# Side-chain variants of a minibinder against the universal stress protein UspA

This site on UspA, a universal stress protein from Halobacteria, posed a mixed chemical problem. A binder had to cover aromatic and aliphatic side chains spread over helices, strands and loops, while accommodating the acidic groups and exposed backbone among them.

Target sequence: MVEKILVPIDGSEHATKALSYTFEEFPDAEVTVINVIDPIDVGYTSTVGMPGYSEEWYEDSKENAEELFAEAQEKADEYGTTLSTITDVGQPAQTIVTAAEDFDHVVMGSHGRSGVSRILLGSVAETVVRRSPVPVTVVR

Starting sequence of the 84-residue helical minibinder: SPERERDLKFKILFFVYLMMYVVANPEAVDGIAKEAIRVAERLEDKRLREWVLRKLEKVREAAKRGDEARIMELNDEIIKKLKQ

All structures and binding effects were computed and would need confirmation by experiment. Each round mutated the best binder so far, called the reference, and was judged against it.

## Round 1: F15N, L18A and Y21H

In the binder's first helix, Phe15 lay against target Ser54 and Glu55, Leu18 against target Trp57, and Tyr21 against target Ile40. In the mutant F15N/L18A/Y21H, predicted binding was enhanced, and it became the reference.

Asn15 hydrogen-bonded to target Ser54, Ala18 met target Tyr44, and His21 stayed on Ile40. Binder Asp7 also gained a hydrogen bond to target Tyr58. Smaller side chains may have seated the helix better, although no single mutation could be credited.

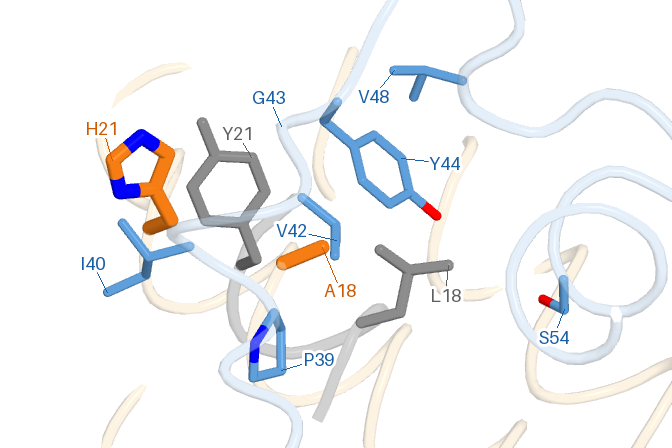
Y21H and L18A near target Ile40, Tyr44 and Val48, with old side chains in gray, new ones in orange and target residues in blue. In every panel, a dashed line is a polar contact in that particular model; the discussion ignores those that don't recur across predictions.

## Round 2: L13F, R38G and K83Y

Leu13 touched target Val89 and Arg38 touched target Pro51, while Lys83 formed a salt bridge with target Asp88 and a hydrogen bond to the Val89 backbone. The prediction for L13F/R38G/K83Y was greatly reduced binding.

No reliable bound arrangement emerged. Lost charge pairing, crowding or a helix loosened by glycine could each have contributed.

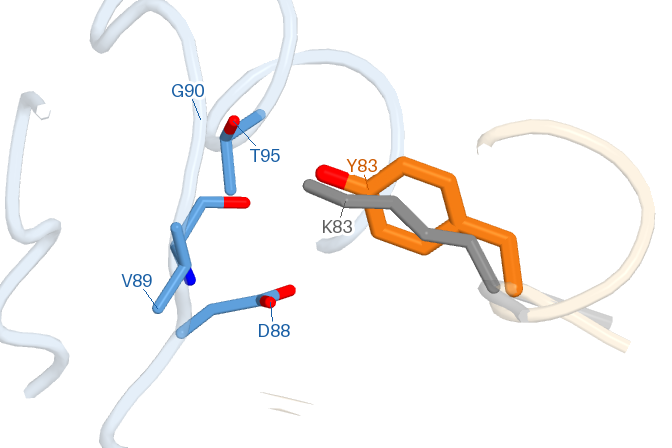
K83Y, superimposed on the earlier design's pose, near target Asp88 and Val89.

## Round 3: D7W

Asp7 rested against target Tyr58, hydrogen-bonded to it and formed a salt bridge with target Lys62. For binding, D7W was predicted to be detrimental.

Tryptophan touched both residues but made neither polar interaction, which suggested that added surface could not replace the carboxylate.

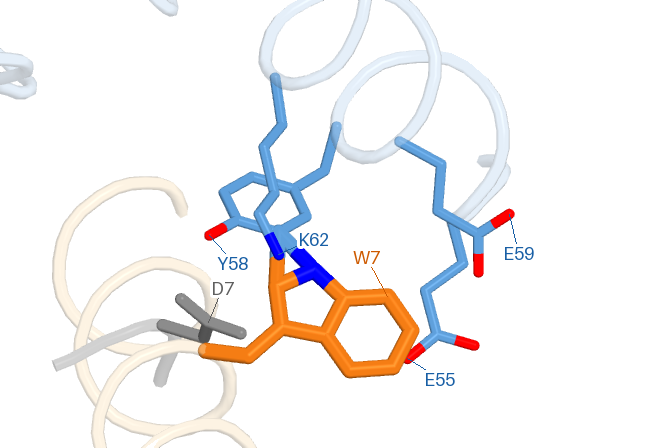
D7W beside target Tyr58 and Lys62.

## Round 4: A18G

Ala18 contacted target Tyr44. With A18G, the modelled interface was likely about equal to that of the reference, and alanine was retained.

The backbones of binder Gly18 and Phe14 gained hydrogen bonds to Tyr44, perhaps offsetting the missing methyl group.

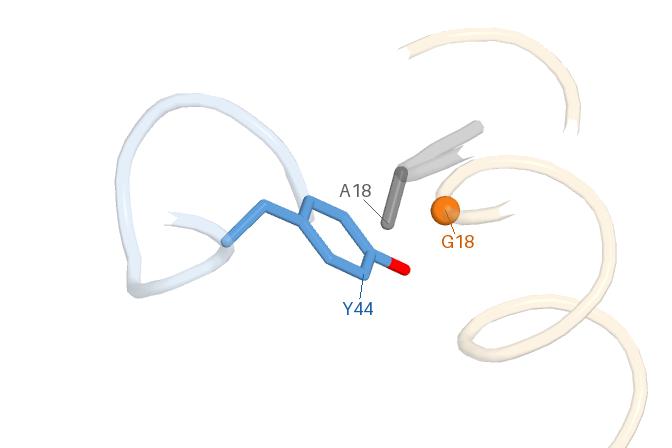
A18G beside target Tyr44.

## Round 5: I32T

Ile32, in the binder's second helix, leaned on target Val48. The mutant I32T showed enhanced computed binding and became the reference.

Threonine hydrogen-bonded to the backbone of target Gly49. Binder Val22 now covered Val48, and binder Lys11 paired with target Glu59, although binder Glu35 lost a hydrogen bond to target Ser54. A small hydroxyl side chain probably suited the exposed loop backbone.

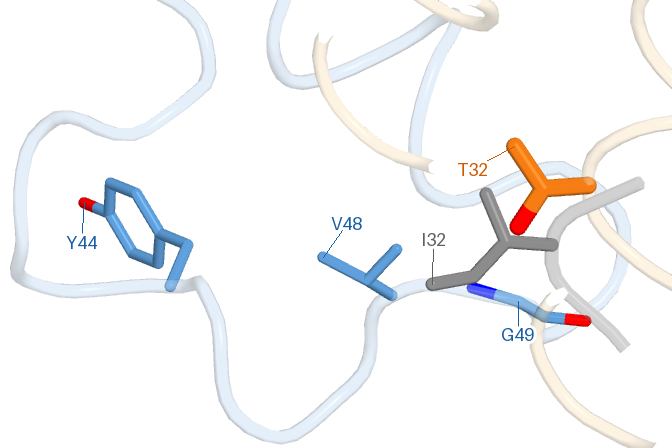
I32T near target Val48 and Gly49.

## Round 6: Y17H

Tyr17 spanned target Pro39, Val89, Gly90 and Gln91. When Y17H was examined, the prediction was reduced binding.

Histidine kept all these contacts except Gln91, so the smaller, more polar ring probably covered the patch less fully.

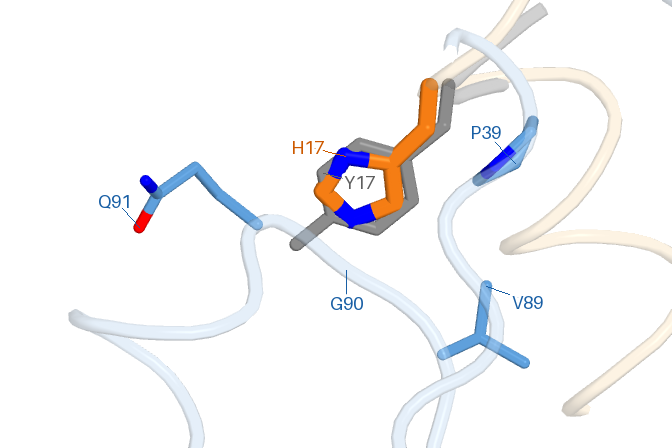
Y17H against target Pro39, Val89, Gly90 and Gln91.

## Round 7: F14Y

Phe14 sat among target Ile37, Pro39, Ser54, Trp57 and Tyr58. For predicted binding, F14Y was strongly detrimental.

Tyrosine lost contact with Ile37 and Tyr58. This largely nonpolar pocket apparently could not accept an added hydroxyl without displacing the ring.

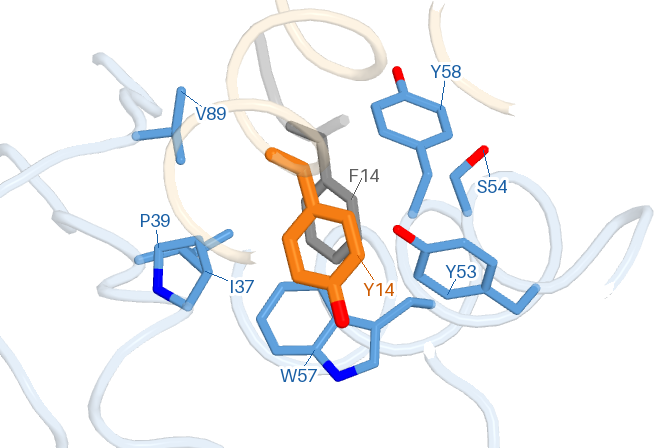
F14Y among target Ile37, Pro39, Trp57 and Tyr58.

## Round 8: R6K, E35R and K83Q

Arg6 grazed target Thr87, Glu35 touched target Pro51 and hydrogen-bonded to the Gly52 backbone, and Lys83 held target Asp88 and Val89. With R6K/E35R/K83Q, the interface was predicted to be far worse than that of the reference.

The binder could not be placed with confidence. Charge reversal at position 35 and loss of the Lys83 salt bridge were plausible causes that this round could not separate.

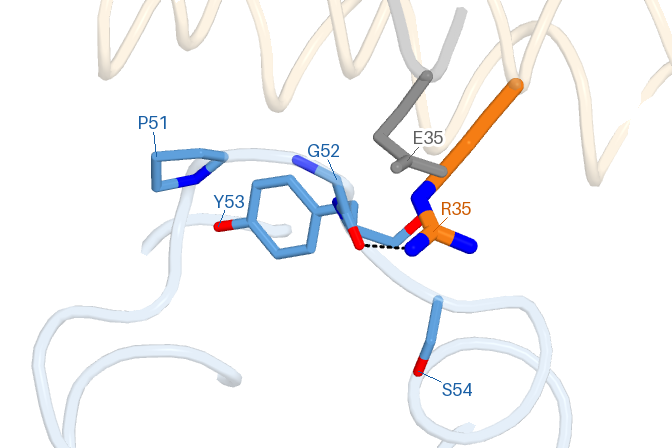
E35R near target Pro51, Gly52 and Ser54.

## Round 9: E35Q

Glu35, the partner of target Pro51 and Gly52, was changed to its neutral amide. In the mutant E35Q, predicted binding was diminished.

Glutamine hydrogen-bonded instead to target Ser54 and the Met50 backbone. The carboxylate was probably the better match for this loop, as an acceptor for the Gly52 backbone NH.

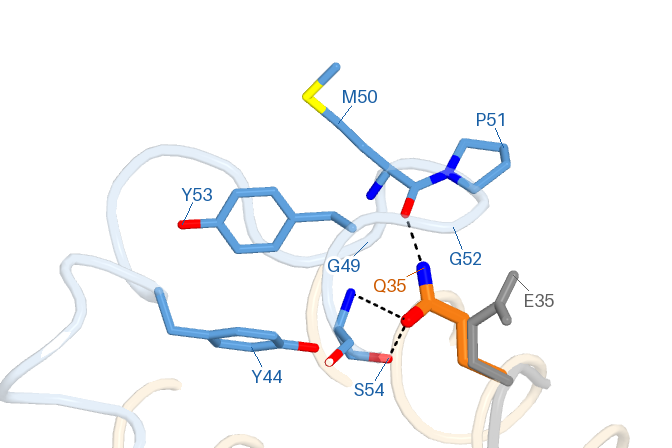
E35Q beside target Met50, Pro51, Gly52 and Ser54.

## Round 10: D7V, A18I and K83H

Asp7 engaged target Tyr58 and Lys62, Ala18 lightly brushed target Pro39 and Val48, and Lys83 bonded to target Asp88 and Val89. The calculation for D7V/A18I/K83H indicated sharply reduced binding.

Val7 kept only nonpolar contact with Tyr58, Ile18 met target Pro39 and Tyr44, and His83 scarcely reached its partners. Binder Asn15 also lost its hydrogen bond. The missing polar interactions probably outweighed any added packing.

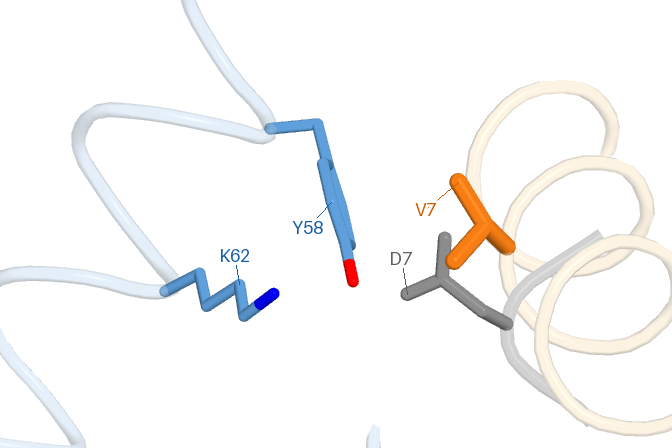
D7V near target Tyr58 and Lys62.

## Round 11: N15Q

Asn15 hydrogen-bonded to target Ser54. For binding, the one-carbon extension N15Q was computed to be highly detrimental.

Glutamine lay against target Tyr53 instead, and the binder shifted, breaking the salt bridge between its Lys11 and target Glu59. New contacts between binder His21 and target Tyr44 did not compensate. Side-chain length therefore appeared to matter here.

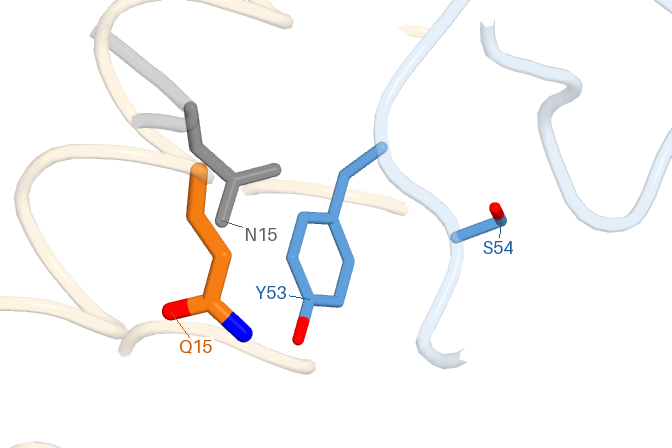
N15Q beside target Tyr53 and Ser54.

## Round 12: D7P, F14L and E35I

Asp7 bonded to target Tyr58 and Lys62, Phe14 filled the pocket beside target Trp57, and Glu35 held the target loop at Gly52. The modelled interface of D7P/F14L/E35I was likely much poorer than that of the reference.

No dependable complex was obtained, so contacts could not explain the result, although the mutations removed an aromatic ring and both carboxylates at once.

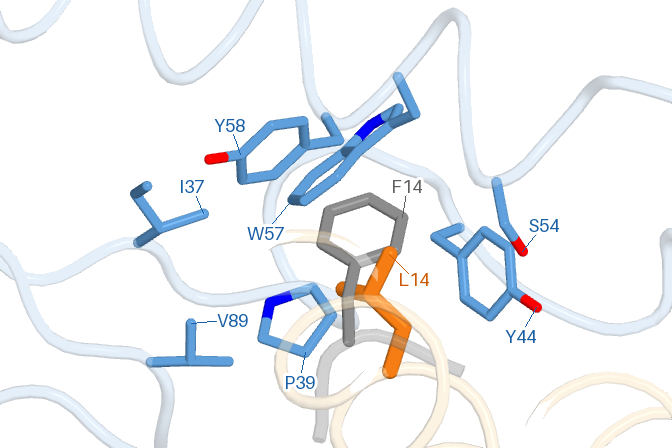
F14L among target Ile37, Pro39, Trp57 and Tyr58.

## Round 13: D7P

Asp7, the partner of target Tyr58 and Lys62, was next replaced alone. In the mutant D7P, expected binding was greatly diminished.

Proline still touched Tyr58 but made no polar bonds, and binder Phe14 lost target Ile37 and Tyr58. Proline may have distorted the helix as well as removing the charge.

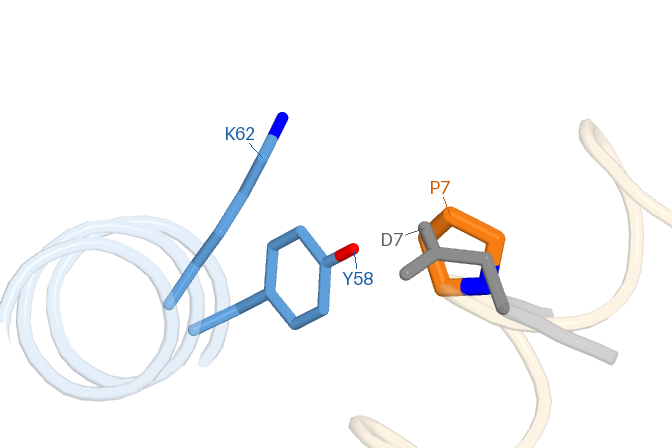
D7P beside target Tyr58 and Lys62.

## Round 14: Y17E

Tyr17 covered target Pro39 and the stretch from Val89 to Gln91. For Y17E, the prediction was weaker binding.

Glutamate reached only target Pro39 and Gly90, and binder Phe14 lost target Tyr58. As with histidine, reduced coverage was the likely cause.

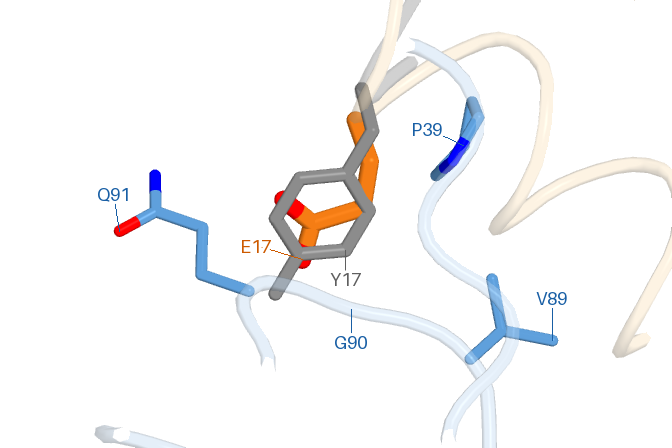
Y17E near target Pro39, Val89, Gly90 and Gln91.

## Round 15: D7V, F14T and E35Y

Asp7 and Phe14 both contacted the target helix bearing Tyr58, while Glu35 met target Pro51 and Gly52. For modelled binding, D7V/F14T/E35Y was severely detrimental.

The binder's position was left uncertain. An underfilled pocket and lost polar bonds may both have contributed.

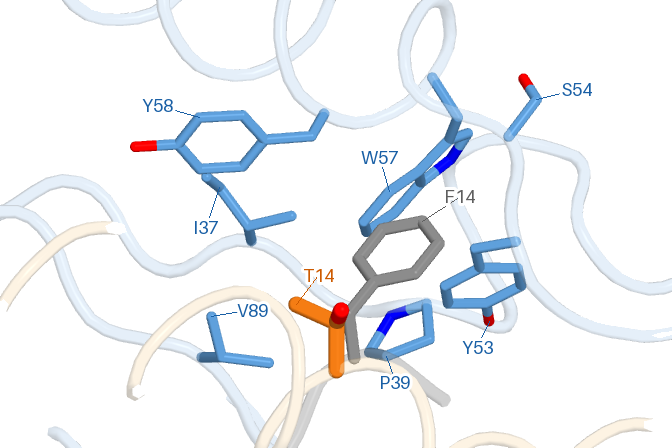
F14T among target Ile37, Pro39, Trp57 and Tyr58.

## Round 16: F10L

Phe10 lay between target Tyr58 and the strand residues Thr87, Asp88 and Val89. With F10L, the interface was predicted to be far better than that of the reference, and the mutation was carried forward.

Leucine kept the same partners, while binder Phe14 gained target Val42 and Tyr44, and binder Ala18 settled onto target Pro39. The smaller hydrophobic side chain may have let the rest of the helix fit more closely.

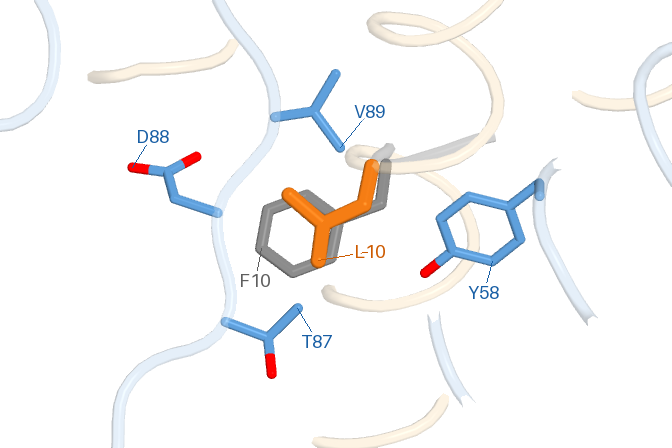
F10L against target Tyr58, Thr87, Asp88 and Val89.

## Round 17: L10E

Leu10 contacted target Tyr58 and the strand from Thr87 to Val89. In the mutant L10E, computed binding fell steeply.

Glutamate hydrogen-bonded to Tyr58 but sat close to the negative charge of target Asp88. Binder Asp7 lost its hold on Tyr58, and binder Arg6 lost a hydrogen bond to the Thr87 backbone. Charge repulsion and competition for Tyr58 were plausible reasons.

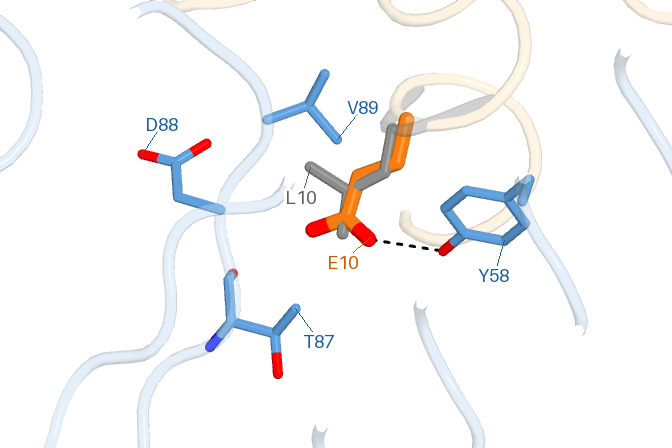
L10E near target Tyr58, Asp88 and Val89.

## The design carrying F10L, F15N, L18A, Y21H and I32T

The best design overall combined the mutations of rounds 1, 5 and 16. Its interface was modelled with confidence, and its predicted binding was far better than that of the starting design.

Final sequence: SPERERDLKLKILFNVYAMMHVVANPEAVDGTAKEAIRVAERLEDKRLREWVLRKLEKVREAAKRGDEARIMELNDEIIKKLKQ

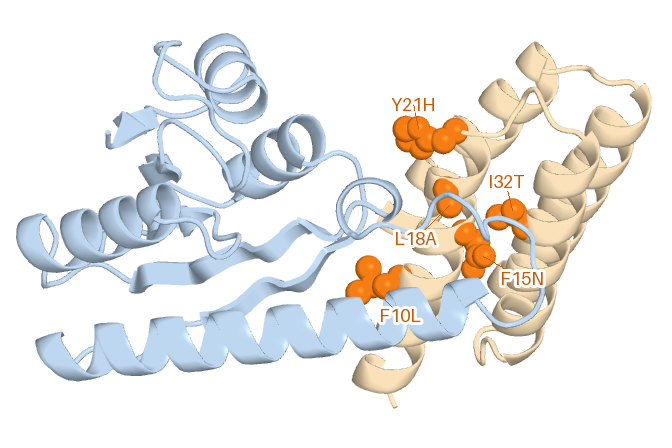
The final complex, with the target in pale blue, the binder in pale orange and side chains that differ from the start as orange spheres.

## What the predictions favored

The predictions favored a closely fitted hydrophobic face on the binder's first helix. Leu10 lay against the target strand, Phe14 filled the pocket lined by target Pro39, Trp57 and Tyr58, and Tyr17 reached across to target Gln91. Position 18 accepted alanine or glycine, while His21 was never assessed alone.

Around this face, the preferred polar residues matched their partners in charge and reach: Asp7 for target Tyr58 and Lys62, Asn15 for target Ser54, and Thr32 and Glu35 for the target backbone at Gly49 and Gly52. Binder Lys11 and Lys83 paired with target carboxylates, although neither contribution was isolated.

The predictions disfavored a ring or an acid at binder position 10, an added hydroxyl at 14, a longer amide at 15, smaller polar residues at 17, and loss of the carboxylate at 7 or 35, especially through proline at 7.